Interviewer: The target is a TonB C-terminal domain-containing protein from Enterobacterales, possibly a single domain of it: MALFKVTYQVNGDPTFRDVNVSSDKELTTFDDEVIEAAMRDSVHYTPASSATSINGLRVVMVTPIK

The starting binder is a nanobody: EVQLVESGGGVVQPGRSLRLSCAASGFTISDYYMHWVRQAPGKGLEWIGNILVDGGTIYNPSLKSLVTISRDDSTNTLYLQMNSLRAEDTAIYYCARADIVGGILVPKYWGKGTLVTVSS

Predicted complex (target, then binder):
């Protein structure tokens, strides 16, 4: 198990946000684990009427954490 | 071609439950993130929740206790169960399939919607 920092952005919001993900494998920006972690985290920051899934979400990068 | 057809809307009394269906064709529903979204009269779109490829669900926190999203892979159909309906739940309900557009994961294919009216 390794720890990865997922950096993502909700479309229309310039703020970069981070969430950590644990995984047995190398993760990329297109892995379901990464996208799902970003989606789950995004509901904490987005009003229901403009939630991530309507405006869109972009995973910017995935960085291993030591 | 990708098509999504919602059904099950209608007029219901407050406090009742309703299950909406979204029949998908042209793709396998379990391969994509699928969403339910609604729009009340004169208001913007409100995200209800989604179902992930592995079957996990994520809900709008304000609606989490009132809704359940599921799918039946054998019939390629997405469902929205709504309980304890209120007048403010009156809306057109849409299902949508997410896709990547310009590097952004966003609902791309939408159904025409099904109207739910909660009226005493």
């Amino acid at each position: 198990m390794a720890l990865f920092k997922v950096t993502y952005q909700v479309n229309g919001d310039p703020t970069f946000r981070d969430v950590n993900v644990s995984s047995d494998k190398e993760l990329t920006t297109f892995d379901d684990e990464v996208i799902e972690a970003a989606m789950r985290d995004s509901v904490h920051y987005t009003p229901a009427s403009s939630a991530t899934s309507i405006n869109g979400l972009r995973v910017v990068m995935v960085t291993p954490i030591k | 071609e990708v098509q999504l057809v919602e059904s099950g809307g209608g007029v219901v009394q407050p406090g009742r439950s309703l299950r909406l269906s979204c029949a998908a064709s042209g793709f396998t529903i379990s391969d994509y993130y699928m969403h339910w979204v609604r729009q009340a009269p004169g208001k913007g779109l409100e995200w209800i929740g989604n179902i992930l490829v592995d079957g996990g669900t994520i809900y709008n926190p304000s609606l989490k206790s009132l809704v359940t999203i599921s799918r039946d892979d054998s019939t390629n159909t997405l469902y929205l169960q709504m309980n304890s309906l209120r007048a403010e739940d009156t809306a057109i309900y849409y299902c949508a399939r997410a896709d990547i557009v310009g590097g952004i994961l966003v609902p791309k294919y939408w159904g025409k919607g099904t109207l739910v009216t909660v009226s005493s």

How does it sit on the target?

Designer: Every structure and every change in binding here is a prediction, with nothing measured. Residues are numbered sequentially along each chain, without an antibody numbering scheme.

The binder's CDR1 and CDR2 loops lie against a target helix carrying D32, I35, E36, M39 and R40. CDR3 reaches the target's G56 and L57, with a main-chain hydrogen bond to the latter. The framework also takes part: binder W47 touches target V43, A51, S53 and I54, while binder V37 and L45 also meet I54.

Interviewer: What happens with D54S in the binder's CDR2?

Designer: D54 sits close to the target's E36, putting negative charges side by side. The mutation is predicted to strengthen binding, and this design becomes the incumbent, the one that further mutations are made on and compared with. S54 hydrogen-bonds to E36, including through the backbone, and binder V53 now rests against target D32. The likely explanation is that a neutral hydrogen-bond donor replaces a source of repulsion.

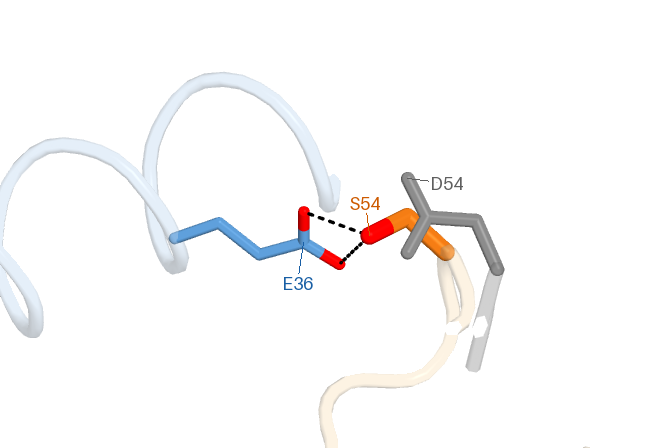
D54S beside target E36, with the old side chain in gray, the new one in orange and the target in blue. Here and below, any dashes link polar atoms that lie close in one sampled model; the text follows the consensus of the predictions, so the two can differ.

Interviewer: And Y33W, in CDR1?

Designer: Y33 hydrogen-bonds to target D32 and lies against I35, E36 and M39. The design scores below the incumbent, so tyrosine stays. Tryptophan keeps the packing but lacks the bond to D32. In addition, binder V53 loses its contact with D32, and binder S54 its bonds to E36. The larger ring probably disturbs how the neighboring CDR2 meets the helix.

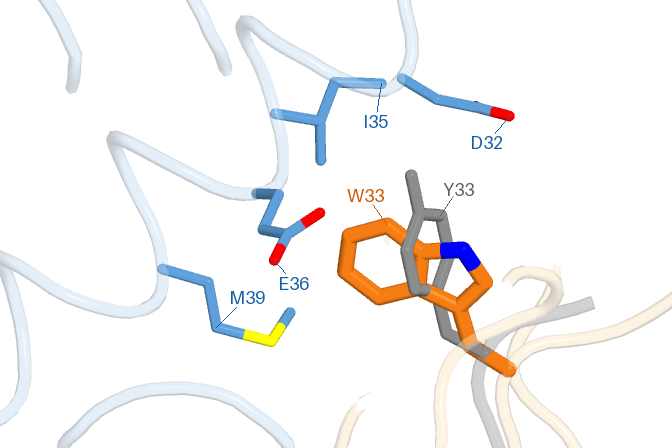
Y33W with target D32, I35, E36 and M39.

Interviewer: How about L52A, in CDR2?

Designer: L52 leans on the target's E36. Alanine is disfavored by the calculation. Its placement is too uncertain to read contacts from, but a methyl group plausibly cannot cover the surface that leucine does. Even a glutamate has a hydrocarbon stretch for a nonpolar neighbor to rest on.

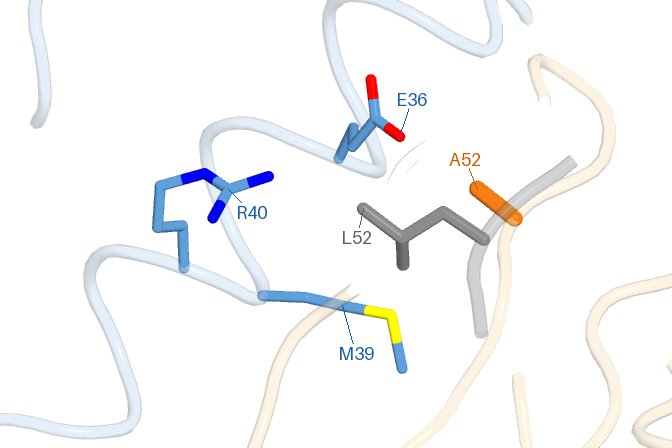
L52A with target E36, M39 and R40.

Interviewer: What does V53Y do next door?

Designer: In the incumbent, V53 touches target D32. The tyrosine design ranks lower. Y53 still reaches D32, but binder Y33 no longer packs against target E36, and binder S54 loses its backbone hydrogen bond to that residue. Accommodating the ring seems to cost the neighbors some of their fit.

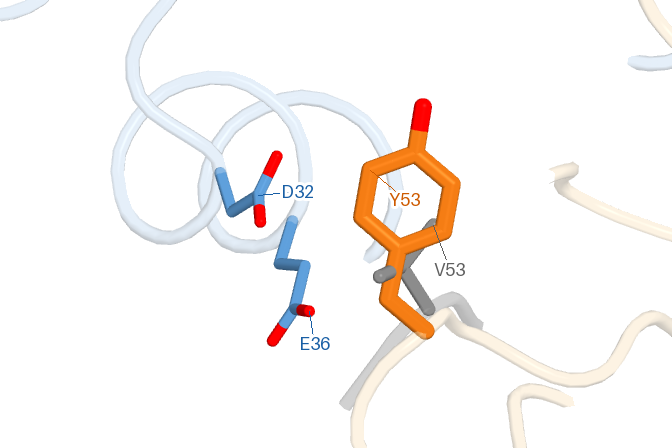
V53Y near target D32 and E36.

Interviewer: Back at position 52, what about L52N?

Designer: This again replaces the leucine lying against target E36, and it is predicted to be severely damaging. The model offers no reliable arrangement to inspect. Asparagine is fairly close to leucine in shape but is polar, which suggests that nonpolar character matters here as well as reach.

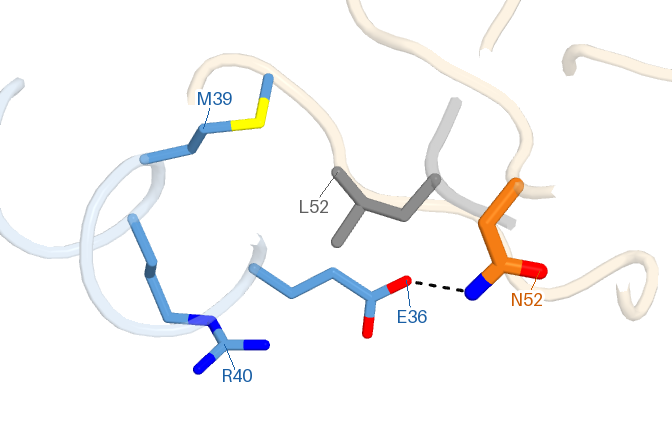
L52N alongside target E36, M39 and R40.

Interviewer: How does V53D fare?

Designer: The valine against target D32 gives way to an acid, and the mutation is predicted to weaken binding. The new contacts cannot be assigned with confidence. Repulsion from the target's D32 and E36 is a reasonable guess, on top of the loss of a compact nonpolar side chain.

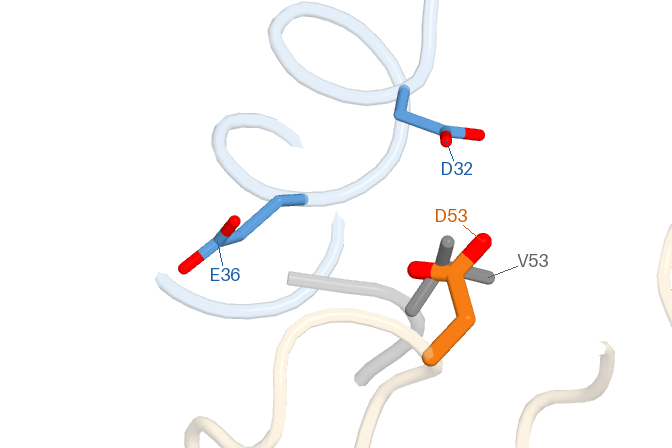
V53D with target D32 and E36.

Interviewer: What about I100Y, in CDR3?

Designer: I100 has no consistent contact with the target. The design scores above the incumbent and replaces it, so I100Y is carried forward with D54S. Y100 only grazes target I35. The longer side chain might cover more surface or help settle the loop, but so faint a contact does not really explain the gain.

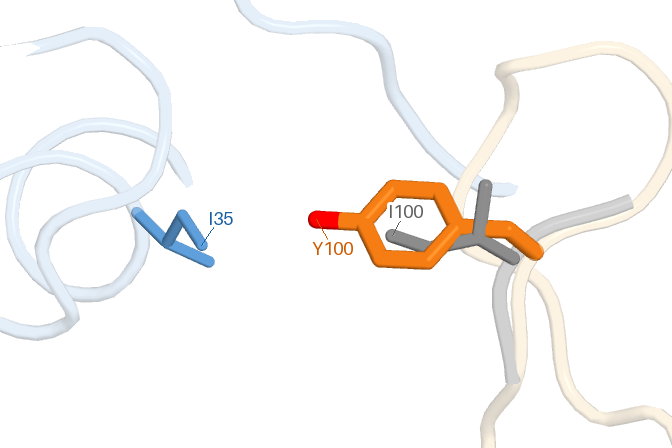
I100Y and target I35.

Interviewer: And I58V, in CDR2?

Designer: I58 rests against both M39 and R40 on the target helix. Valine ranks lower, so isoleucine remains. V58 keeps the contact with R40 and loses the one with M39. It is just one carbon smaller, and that carbon apparently supplies the reach to the methionine.

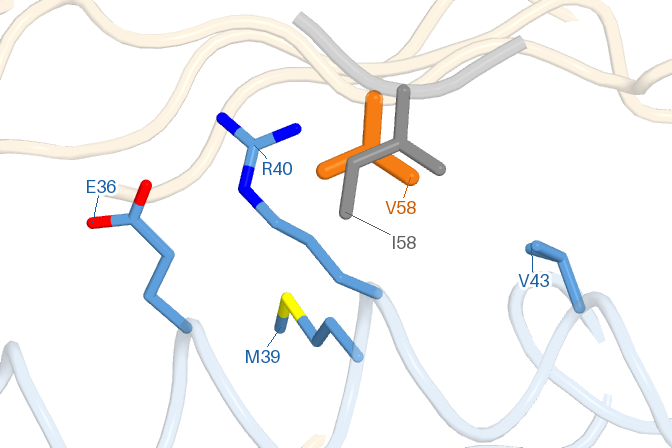
I58V with target E36, M39, R40 and V43.

Interviewer: What comes of I104T, in CDR3?

Designer: In the incumbent, I104 touches the target's N11, G56, L57 and R58. The mutation is predicted to be tolerated, with about the same ranking, and is not carried forward. T104 retains those contacts except for R58. Threonine branches near the backbone as isoleucine does, which may preserve enough of the fit.

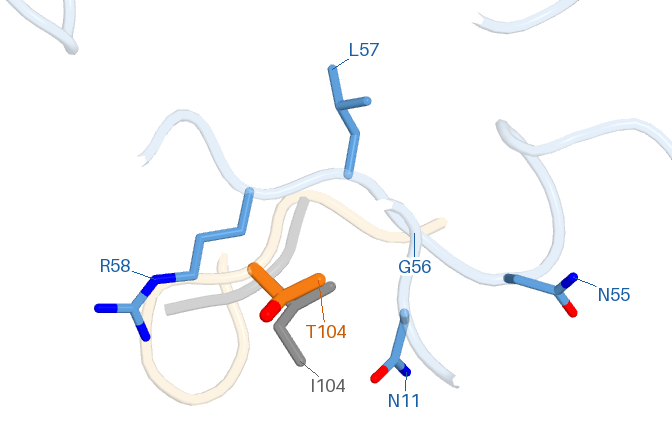
I104T among target N11, N55, G56, L57 and R58.

Interviewer: And Y59V, in CDR2?

Designer: Y59 merely brushes target V43. The design scores about level with the incumbent, which stays in place. Valine has no lasting contact with the target, so the ring's light touch probably contributes little.

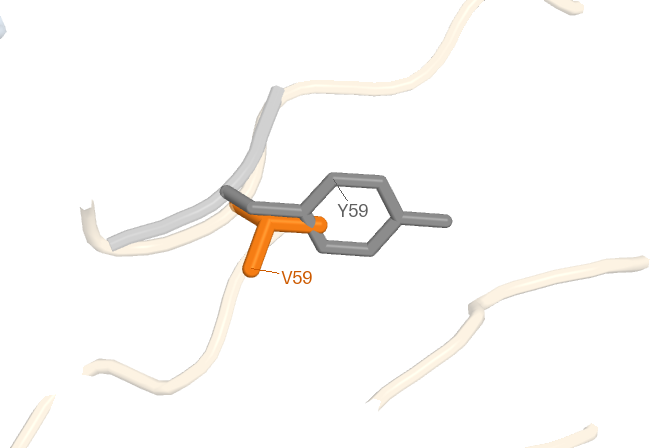
Y59V, with no target residue close enough to be drawn.

Interviewer: What happens with I58Y?

Designer: This exchanges the isoleucine against target M39 and R40 for an aromatic residue. The design scores far below the incumbent. There is no dependable picture of where the tyrosine goes, though it may be too bulky to fit against the helix. Together with the valine result, that suggests a site with a narrow size preference.

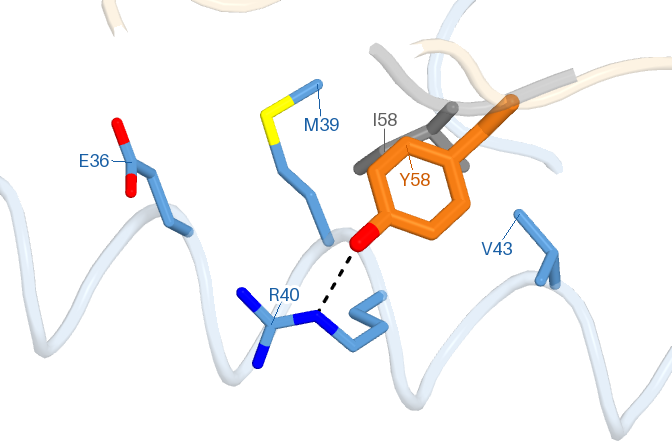
I58Y beside target E36, M39, R40 and V43.

Interviewer: And L52Y?

Designer: The leucine's partner is still target E36. Tyrosine is strongly disfavored by the calculation, and its position is unresolved. With a small, a polar and an aromatic replacement all ranking lower, I infer that the site suits a medium-sized aliphatic side chain.

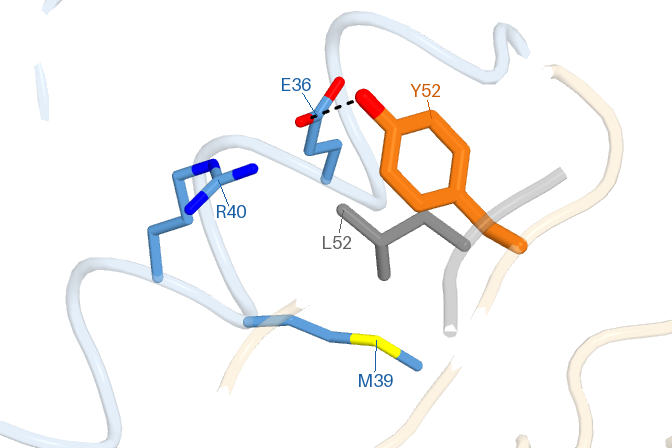
L52Y with target E36, M39 and R40.

Interviewer: Returning to CDR1, how does Y33L compare?

Designer: Y33 has its hydrogen bond to target D32 and its packing against I35, E36 and M39. Leucine is predicted to leave binding about unchanged, and the incumbent keeps tyrosine. L33 touches only M39, while binder L105 picks up a contact with target I35, which may compensate. The bond to D32 therefore looks dispensable, consistent with tryptophan's problem being its bulk and its effect on CDR2.

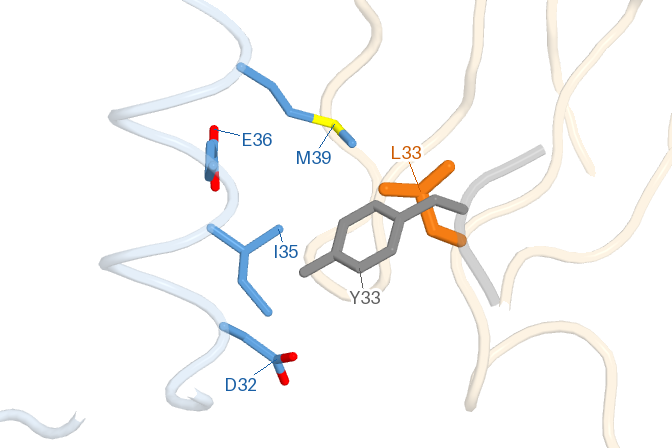
Y33L alongside target D32, I35, E36 and M39.

Interviewer: What about V53N?

Designer: In the current incumbent, V53 lies against target D32 and also has a backbone hydrogen bond to E36. The mutation is predicted to be damaging. N53 keeps the D32 contact and adds a hydrogen bond there, but the bond to E36 disappears. The new bond may not repay that loss and the cost of taking an amide out of water. Valine outranks tyrosine, aspartate and asparagine, pointing to a preference for something compact and nonpolar.

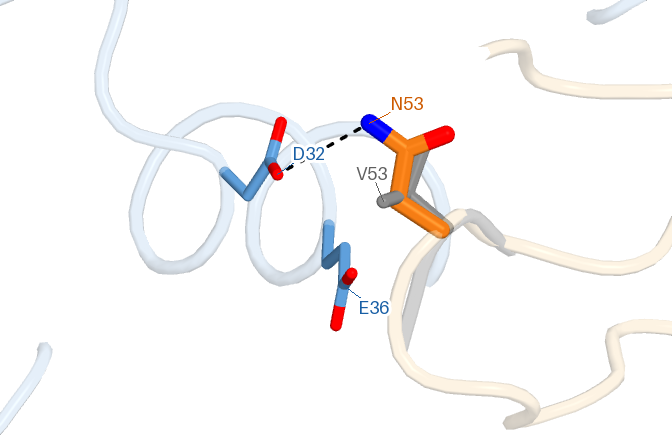
V53N beside target D32 and E36.

Interviewer: And L105K, in CDR3?

Designer: L105 sets its side chain against target M39, while its main chain hydrogen-bonds to that of target L57. Lysine is predicted to weaken binding greatly. No trustworthy geometry emerges, so the reason is conjecture: a charge may be poorly accommodated beside the methionine, and displacing it could upset the backbone pairing too.

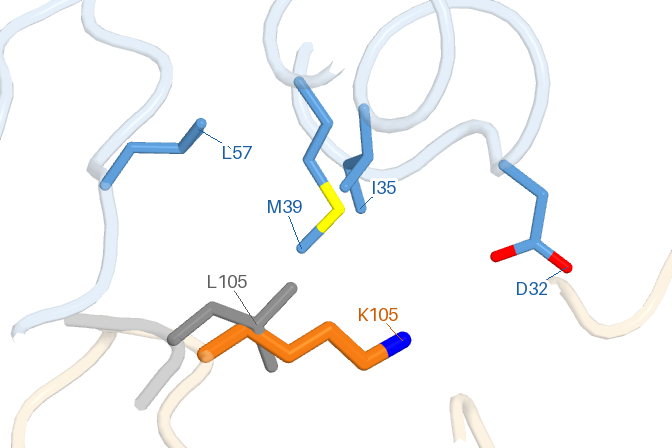
L105K with target D32, I35, M39 and L57.

Interviewer: What does G103L do in the same loop?

Designer: G103, which has no side chain, makes only glancing contact with target R58. The mutation is predicted to be advantageous and joins the incumbent. L103 packs against R58, probably using the hydrocarbon portion of the arginine, a surface that glycine can hardly cover.

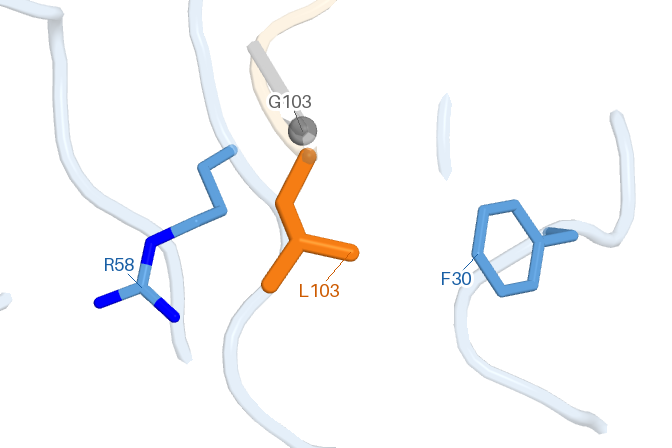
G103L with target F30 and R58.

Interviewer: Which design ranks highest overall?

Designer: The one combining D54S, I100Y and G103L: EVQLVESGGGVVQPGRSLRLSCAASGFTISDYYMHWVRQAPGKGLEWIGNILVSGGTIYNPSLKSLVTISRDDSTNTLYLQMNSLRAEDTAIYYCARADYVGLILVPKYWGKGTLVTVSS

It scores far above the start, and its predicted interface is moderately confident. In this model binder Y100 rests against target F30, and binder T57 has a backbone hydrogen bond to target R40.

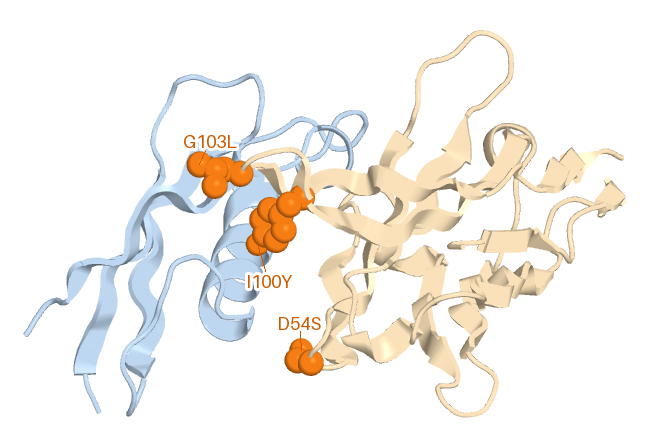
The whole final complex, with the target in pale blue, the binder in pale orange and the side chains that differ from the start as orange spheres.

Interviewer: So what does this target want from a binder?

Designer: Along the target helix, the predictions favor closely fitted aliphatic side chains: the binder's L52 against E36, V53 against D32, I58 against M39 and R40, and L105 against M39. At binder position 54, they prefer a neutral serine that can hydrogen-bond to target E36. In CDR3 they favor tyrosine at 100, near target F30, and leucine at 103, against target R58. The backbone pairing with target L57 and the framework contacts of binder W47 and V37 appear in both the starting and final models, though no mutation isolates their contribution.

There is some latitude in the binder, with leucine tolerated at 33, valine at 59 and threonine at 104. The predictions disfavor acids at 53 or 54, facing the target's acidic patch, as well as tryptophan at 33, tyrosine or asparagine at 53, and shortened side chains at 52 or 58. They count most heavily against asparagine or tyrosine at 52, tyrosine at 58 and lysine at 105, so those are the positions to keep aliphatic and at their present size.